Interviewer: Which surface of the melon protein PHLOEM PROTEIN 2-LIKE A1-like does this nanobody cover? Please start with the sequences.
Target: MAMFKEITWLEAHGKIRQHMLSSTLTYDVLFELLIKPYVTGFIKPTTFALTFPKAAKVVIKENLESRPRSIWFTIKVGEIKVEDKHDCDSDKEYEFSMYNHSEDRKSGLIFKGIHIRPKQPSYGSSS
Starting nanobody: QVQLQESGGGLVQSGGSLRLSCAASRNISILRLVGWYRQAPGNQRELVASIHSSGETTYVDSVKGRFTISRDIAENTVYLQMNSLNPEDTAVYYCKGGRGTFFSQYEYWGKGTQVTVSS

This is the structural model for those sequences.
Amino acid sequence: MAMFKEITWLEAHGKIRQHMLSSTLTYDVLFELLIKPYVTGFIKPTTFALTFPKAAKVVIKENLESRPRSIWFTIKVGEIKVEDKHDCDSDKEYEFSMYNHSEDRKSGLIFKGIHIRPKQPSYGSSS
Amino acid sequence: QVQLQESGGGLVQSGGSLRLSCAASRNISILRLVGWYRQAPGNQRELVASIHSSGETTYVDSVKGRFTISRDIAENTVYLQMNSLNPEDTAVYYCKGGRGTFFSQYEYWGKGTQVTVSS
């Protein structure tokens, strides 16, 4: 858990190694955050990104100052489904990141962690 | 700990060019964002340009089209190419590097390099 305060260039990132994921499952990738009542500096949108091994990227933008205060919430940035069952390249990585590079001084954001949760398989409707 | 060292400042005539360098004491790629700021006497320090590790760049409106920020990972250096300089560009130019994890955020500043543009 990390509290960000009094910085202008906010950025944090992490990686998910492909071999740690099952090819039979789809995973939701979620950031868990809390916004303090005294939050400042997040008027401009904060970017959440999931970068795939071939550099494709899913990006969402959130106005964090519009979020409810003093409760934990999640932001789903995307989904991972490993498509390459025969690939011997076990070093492939997904990158997740959160950033806001505005010059505003930022305070009042708490990051609890990343959740990578198996999504229930979508069974075919055809029979 | 990252140390940043600026170089390339000096005296130049209006309309001239300078190239500033910001060398990092460690692998520059650990700095996810690097930028140039400037401060003229009596003024607040202002952002001039920045470059992200993704390659994305930003510029303040007053320098767009004249200044170019670039990064050379092999040389551990970020450059600011300054063309068509005018006396209003006179300032001390500072390099800033940002490094962050989900556990901590770090910002590093160089000592500055003087740029003086004469008429």
């Amino acid at each position: 858990m990390a509290m960000f305060k009094e910085i202008t260039w906010l950025e944090a990132h992490g990686k998910i190694r492909q071999h740690m994921l099952s090819s039979t499952l789809t995973y939701d990738v979620l950031f868990e955050l809390l916004i303090k009542p005294y939050v400042t500096g997040f008027i401009k949108p904060t970017t959440f990104a999931l970068t795939f091994p071939k550099a494709a990227k899913v990006v969402i933008k959130e106005n964090l100052e519009s979020r409810p205060r003093s409760i934990w919430f999640t932001i789903k940035v995307g989904e991972i489904k490993v498509e390459d069952k025969h690939d011997c390249d076990s070093d492939k990585e997904y990158e997740f990141s959160m950033y806001n590079h505005s010059e505003d001084r930022k305070s009042g954001l708490i990051f609890k962690g990343i959740h990578i949760r198996p999504k229930q398989p979508s069974y075919g409707s055809s029979s | 700990q990252v140390q940043l060292q600026e170089s390339g400042g000096g005296l130049v005539q209006s309309g001239g060019s300078l190239r500033l360098s910001c060398a990092a004491s460690r692998n520059i790629s650990i700095l996810r964002l690097v930028g140039w700021y400037r401060q003229a006497p009596g003024n607040q320090r202002e952002l001039v340009a920045s470059i992200h590790s993704s390659g994305e760049t930003t510029y303040v409106d007053s320098v767009k089209g004249r200044f170019t920020i670039s990064r050379d990972i092999a040389e551990n250096t970020v450059y600011l190419q300054m063309n068509s300089l005018n006396p209003e560009d006179t300032a001390v130019y500072y390099c800033k590097g940002g490094r962050g994890t989900f556990f901590s955020q770090y910002e590093y500043w160089g000592k500055g390099t003087q740029v003086t543009v004469s008429s």

Designer: It covers a mixed surface, and I number both chains sequentially from the first residue shown. The target offers strand residues F4, E11, H13, F96 and F111, plus a loop carrying T8 and W9, with H101 and E103 close by. So there is greasy, aromatic surface beside acidic and hydrogen-bonding groups. In the starting model, binder R32 forms a salt bridge with target E11, binder F102 sits among F96, F111 and their neighbors, and framework residues Y37 and L47 rest on E103. All of this, poses and binding outcomes alike, is computed; none of it is measured.

Interviewer: Take L33K, in CDR1. Which better describes this mutant: a stronger binder than the starting design, or a weaker one?

Designer: A stronger binder, by prediction. L33 lies against target W9 and H101. K33 keeps both contacts and adds a hydrogen bond to H101. My inference is that lysine's long chain still covers the tryptophan while its polar end gives H101 a partner that leucine cannot. K33 carries forward into the reference.

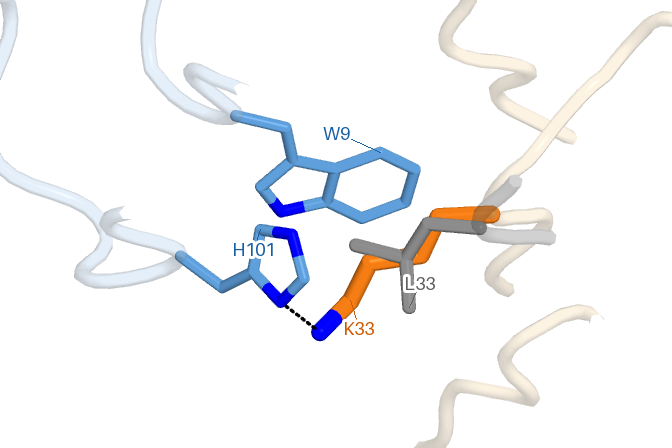
L33K in close-up, with the old side chain in gray, the new one in orange and target residues W9 and H101 in blue. The close-ups each come from a single predicted structure, whose polar contacts are dashed; the text counts only contacts that most of the models share.

Interviewer: Next is E107L, near the end of CDR3. Does it make the binder stickier to the target?

Designer: No, it is predicted to be far less sticky. In the reference, the E107 side chain hydrogen-bonds to T8 and to the backbone of T8 and W9, and it also touches I7. With L107 the model settles on no reliable placement. Leucine's side chain cannot hydrogen-bond, which probably matters here. The reference keeps E107.

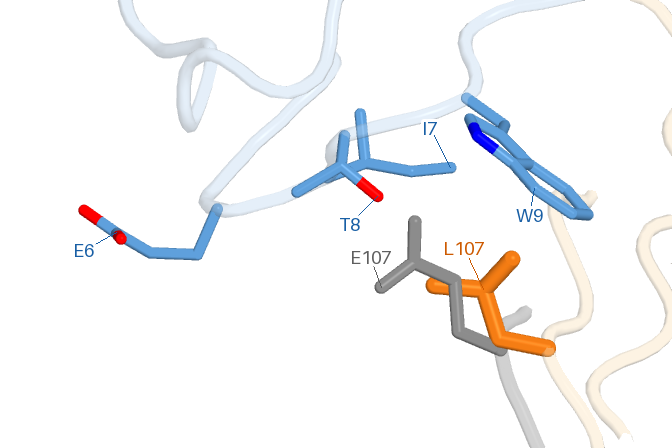
E107L in close-up, with target residues E6, I7, T8 and W9.

Interviewer: Does G100F, in the middle of CDR3, impair binding?

Designer: No, the predicted binding improves by a large margin. G100 only grazes E11 and A12. F100 lies against W9 and E11, and its backbone hydrogen-bonds to H13. Nearby, F102 gives up A12, H13 and F31 but gains G113, while F103 now meets M1 and F111. The likely benefit is an aromatic surface for W9 where glycine has no side chain to offer. F100 joins the reference.

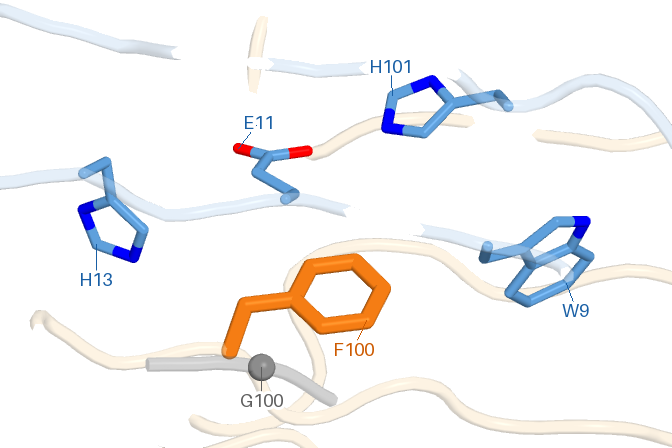
G100F in close-up, with target residues W9, E11, H13 and H101.

Interviewer: A colleague thinks the F103Y mutant, also in CDR3, binds more poorly than the reference. Is that so?

Designer: Not according to the prediction, which has the two about equal. The contacts don't explain why. F103 rests on M1, A2, F111, K112 and G113, yet Y103 shows no lasting contact with the target, and that loss carries no visible cost. The reference stays as it is, with F103.

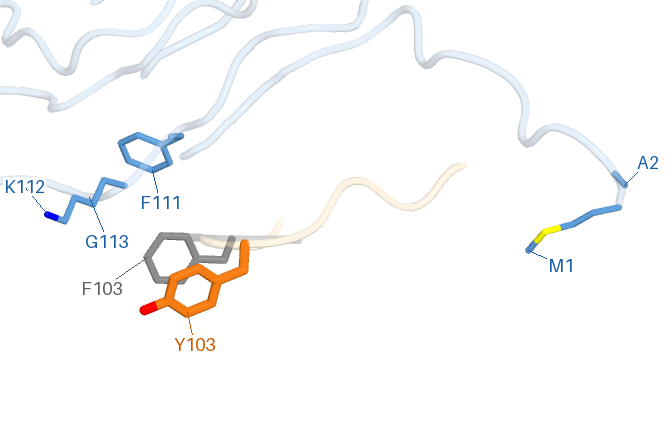
F103Y in close-up, with target residues M1, A2, F111, K112 and G113.

Interviewer: Now four CDR3 substitutions together: G98A/T101S/F102Y/F103Y. Does this mutant represent an improvement?

Designer: Yes, a predicted improvement. A98 now rests on W9, which G98 only brushes. S101 and Y102 each pair backbone to backbone with H13. Y102 keeps F102's contacts with F96, F111, G113 and I114, and its side chain adds a hydrogen bond to the backbone of I114. Y103 stays on M1, A2, F111 and K112 and hydrogen-bonds to the K112 backbone. Elsewhere, Q105 gains a bond to the W9 backbone but leaves I7, and R32 loses some packing on E11. Tyrosine can pair an aromatic ring with a hydrogen bond, which plausibly suits this edge. Only F103Y has been seen alone, where it is neutral, so the credit can't be divided. All four carry forward.

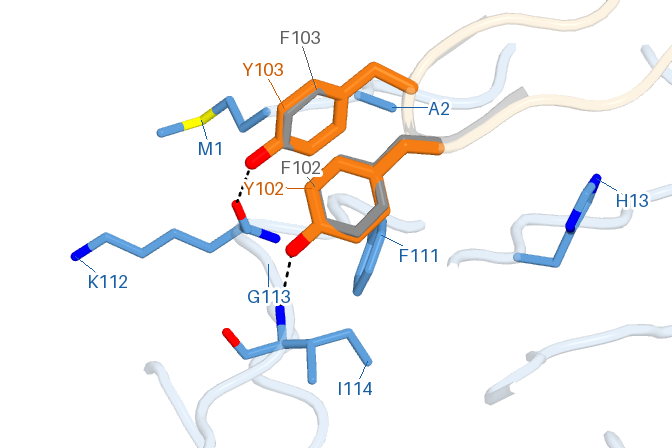
F102Y and F103Y in close-up, with target residues M1, A2, H13, F111, K112, G113 and I114.

Interviewer: Then K33M/G35F/F100S/Y103W, which spans CDR1 and CDR3. Stronger than the reference, or weaker?

Designer: Much weaker, by prediction, and the model finds no dependable pose. In the reference, K33 covers W9 and H101, G35 just reaches W9, F100 covers W9 and E11, and Y103 holds the M1 to K112 side. Serine at 100 gives up the aromatic ring, a plausible part of the loss, but the four changes can't be separated. None is kept.

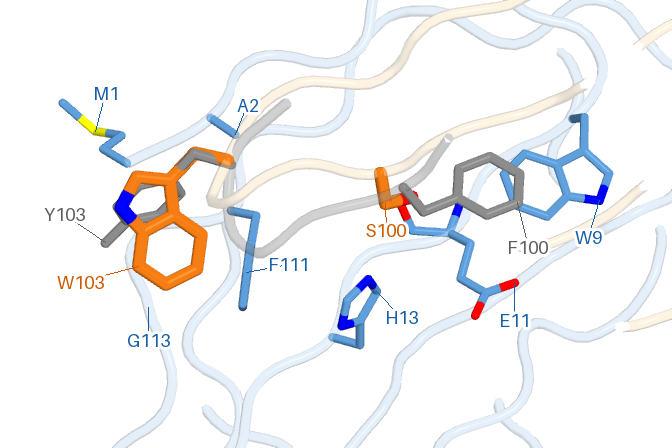
F100S and Y103W in close-up, with target residues M1, A2, W9, E11, H13, F111 and G113.

Interviewer: Does K33E/F100V/S101F/Y102N make the binder any stickier?

Designer: No, far less sticky in the prediction, again without a trustworthy pose. The reference has K33 on W9 and H101, F100 on W9 and E11, S101 paired with the H13 backbone, and Y102 among F96, F111, G113 and I114. Asparagine is small and polar, so it probably serves that greasy patch poorly. Which substitution does the most harm is unknown. The reference is unchanged.

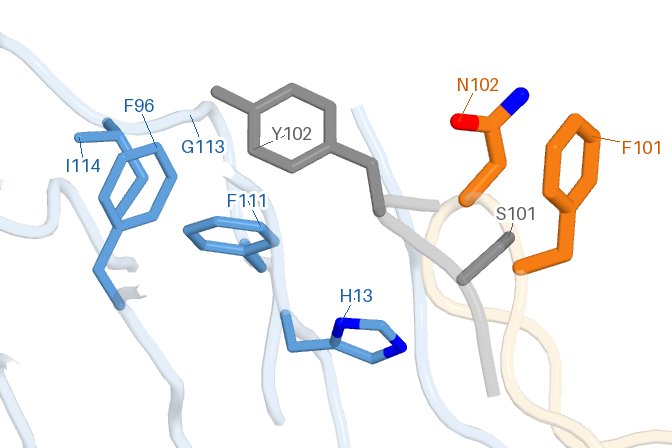
S101F and Y102N, with the mutant laid onto the reference pose, and target residues H13, F96, F111, G113 and I114.

Interviewer: A single substitution now, K96V, at the start of CDR3. Does it impair binding?

Designer: Yes, the predicted loss is large. K96 hydrogen-bonds to T8 and lies along W9. V96 leaves the model without a confident placement. Valine is shorter and its side chain can't hydrogen-bond, so it likely can't do lysine's job beside T8. K96 stays.

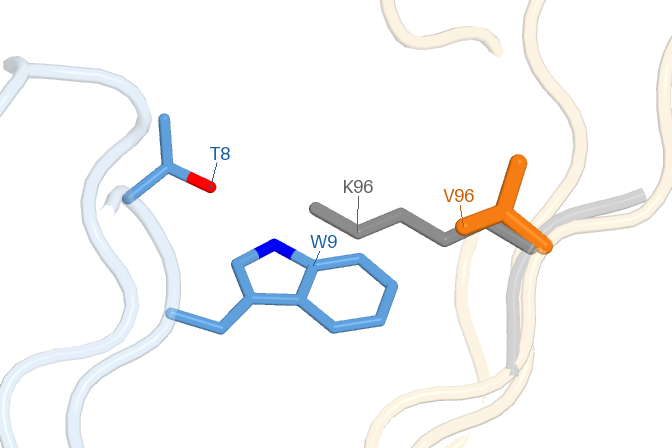
K96V, with the mutant laid onto the reference pose, and target residues T8 and W9.

Interviewer: My colleague expects the Y102R mutant to bind more poorly than the reference. Do you agree?

Designer: Yes, the prediction sides with your colleague: binding is weaker, though not drastically. Y102 contacts F96, F111, G113 and I114, while R102 merely grazes A2. The backbone bonds from F100 and S101 to H13 also disappear, and Y103 leaves F111. Some contacts appear in exchange: H52 on E11, Q105 on I7, and E107 bonding to the T8 backbone. A charged arginine is probably a poor match for a patch built around two phenylalanines. Y102 remains.

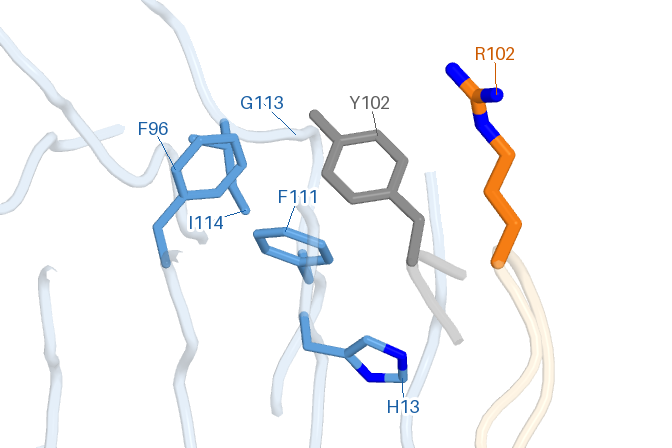
Y102R in close-up, with target residues H13, F96, F111, G113 and I114.

Interviewer: What about H52K/F100N/Y102S/Y103F, which reaches into CDR2 as well? Is it an improvement?

Designer: No, a severe regression in the prediction, and the binder moves to a different pose. H52's hydrogen bond to E11 is gone, and so are the contacts of F100 and Y102. F103 ends up skimming K61, E62, N63 and S66, away from the original site. Losing aromatic rings at 100 and 102 together may loosen the hold on that site, but the mutant can't show which change is decisive. The reference stands.

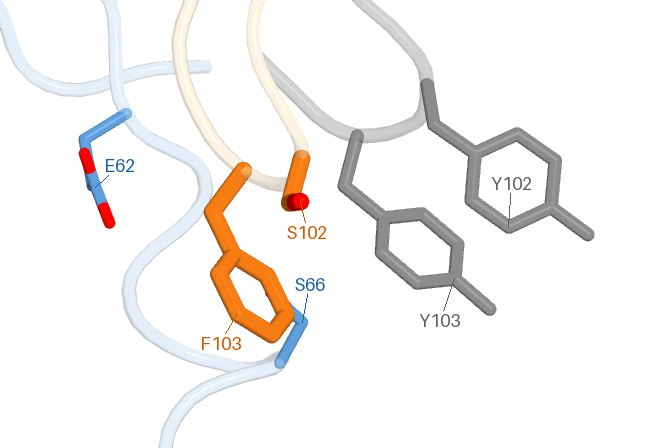
Y102S and Y103F, with the old binder laid onto the new pose, and target residues E62 and S66.

Interviewer: F100V puts valine at 100 by itself. A stronger binder or a weaker one?

Designer: A weaker one, by prediction. V100 touches E11 and A12 but loses W9, along with the backbone bond to H13. R32 compensates in part, packing on E11 and hydrogen-bonding to H13, while Q105 lets go of F4. Valine is smaller and has no ring, so it probably covers the tryptophan less well. F100 stays.

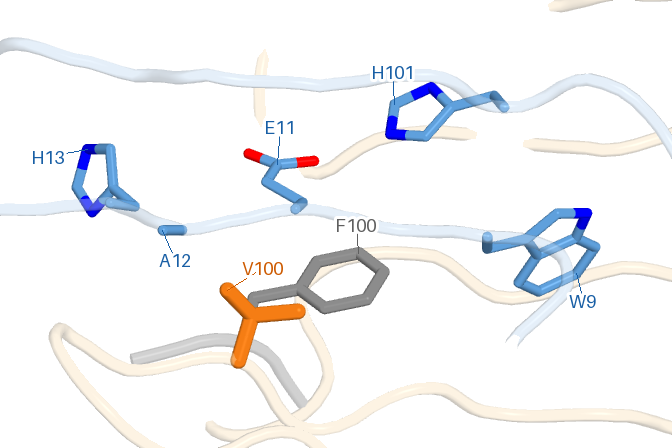
F100V in close-up, with target residues W9, E11, A12, H13 and H101.

Interviewer: Is R32S/G35A/S50R/F100Q, spread over all three CDRs, stickier?

Designer: No, much less sticky as modelled, with no settled pose. In the reference, R32 forms the salt bridge with E11 and packs on H13, F100 covers W9 and E11, and G35 and S50 only brush W9. Uncharged serine can't form that salt bridge, a likely contributor, though the blame is shared among four changes. Nothing carries over.

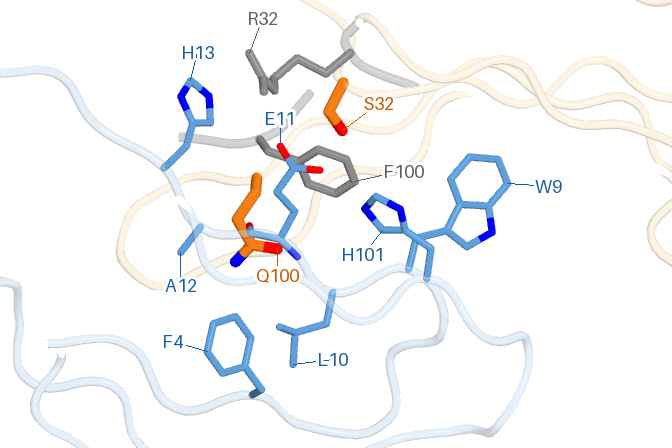
R32S and F100Q, with the mutant laid onto the reference pose, and target residues F4, W9, L10, E11, A12, H13 and H101.

Interviewer: F100Y keeps an aromatic ring at 100. Does it impair binding?

Designer: Yes, the predicted binding is weaker. Y100 still lies on W9 and E11, and its side chain gains a hydrogen bond to the W9 backbone. What goes missing is the residue's own backbone bond to H13. That loss may outweigh the gain, but the contacts offer only a partial explanation. F100 holds its place.

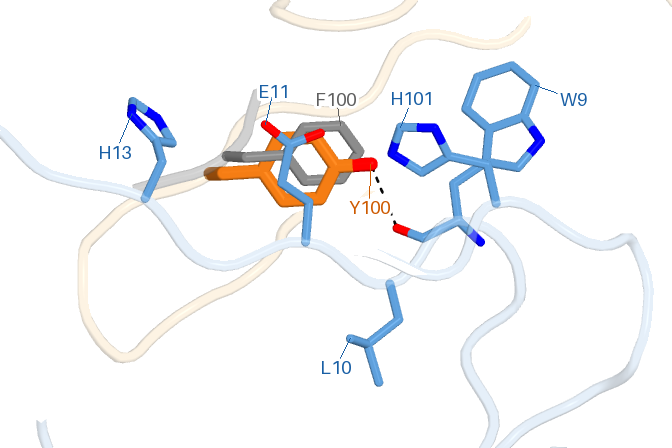
F100Y in close-up, with target residues W9, L10, E11, H13 and H101.

Interviewer: My colleague suspects that G35K, in CDR1, binds more poorly than the reference. Your view?

Designer: Your colleague's view matches the prediction, and the drop is large. G35 barely meets W9, yet K35 leaves no confident pose at all. A long, charged side chain probably doesn't fit where glycine has none. G35 is retained.

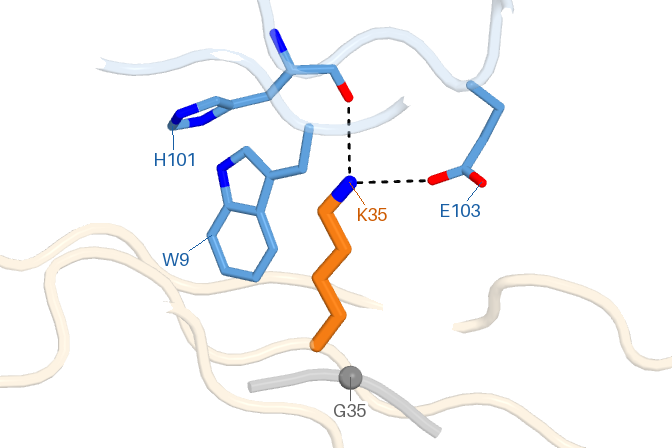
G35K in close-up, with target residues W9, H101 and E103.

Interviewer: And R32K/K33R/Y103F/Q105N, a set of fairly similar swaps. An improvement?

Designer: No, a large predicted regression, and the pose can't be trusted. In the reference, R32 pairs with E11, K33 covers W9 and H101, Y103 bonds to the K112 backbone, and Q105 packs on F4 and bonds to the backbone of W9 and E11. Positive charge survives at 32 and 33, so charge alone doesn't seem to be enough. Asparagine is shorter than glutamine and may fall short, but the four effects remain tangled. The reference doesn't change.

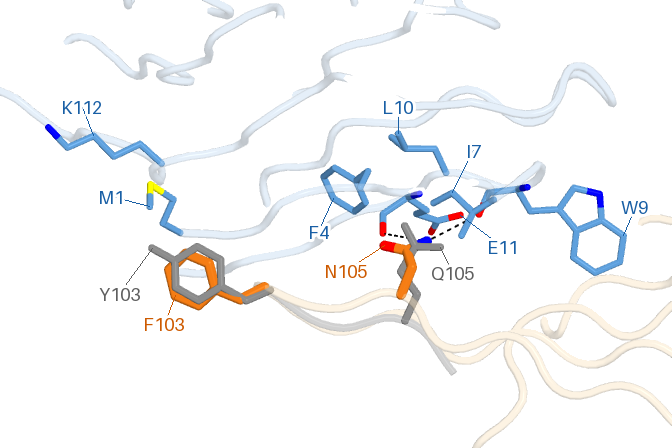
Y103F and Q105N in close-up, with target residues M1, F4, I7, W9, L10, E11 and K112.

Interviewer: So which design comes out best?

Designer: The reference that combines L33K/G98A/G100F/T101S/F102Y/F103Y. It is predicted to bind far better than the starting design, in a confident pose. Whether it really binds is unknown.
Best design: QVQLQESGGGLVQSGGSLRLSCAASRNISILRKVGWYRQAPGNQRELVASIHSSGETTYVDSVKGRFTISRDIAENTVYLQMNSLNPEDTAVYYCKGARFSYYSQYEYWGKGTQVTVSS

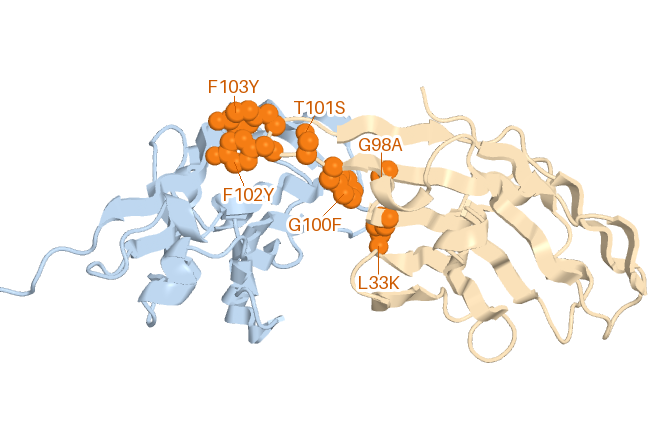
The whole complex, with the target in pale blue, the binder in pale orange and the side chains that differ from the start as orange spheres.

Interviewer: What, then, does this target want from a binder?

Designer: The predictions favor an aromatic CDR3 flanked by hydrogen-bonding side chains. Position 100 wants phenylalanine against W9: glycine, valine and tyrosine all do worse there on their own. Position 102 wants an aromatic ring near F96 and F111, not arginine; whether tyrosine beats phenylalanine is unresolved. At 103, phenylalanine and tyrosine come out even when tested alone.

Lysine suits 96, where it reaches T8 and W9, and it beats leucine at 33, beside W9 and H101. Glutamate is favored over leucine at 107, though that test comes early and the final model shows no clear contact from it. R32 and Q105 look useful against E11, F4 and the W9 backbone, but they change only in groups, so their share is unproven.

As for what to avoid, the clearest cases are a lysine at 35, where glycine is favored, and greasy replacements for K96 or E107. Every mutant that swaps F100 for a small or polar residue also loses predicted strength, although serine, asparagine and glutamine appear there only alongside other changes.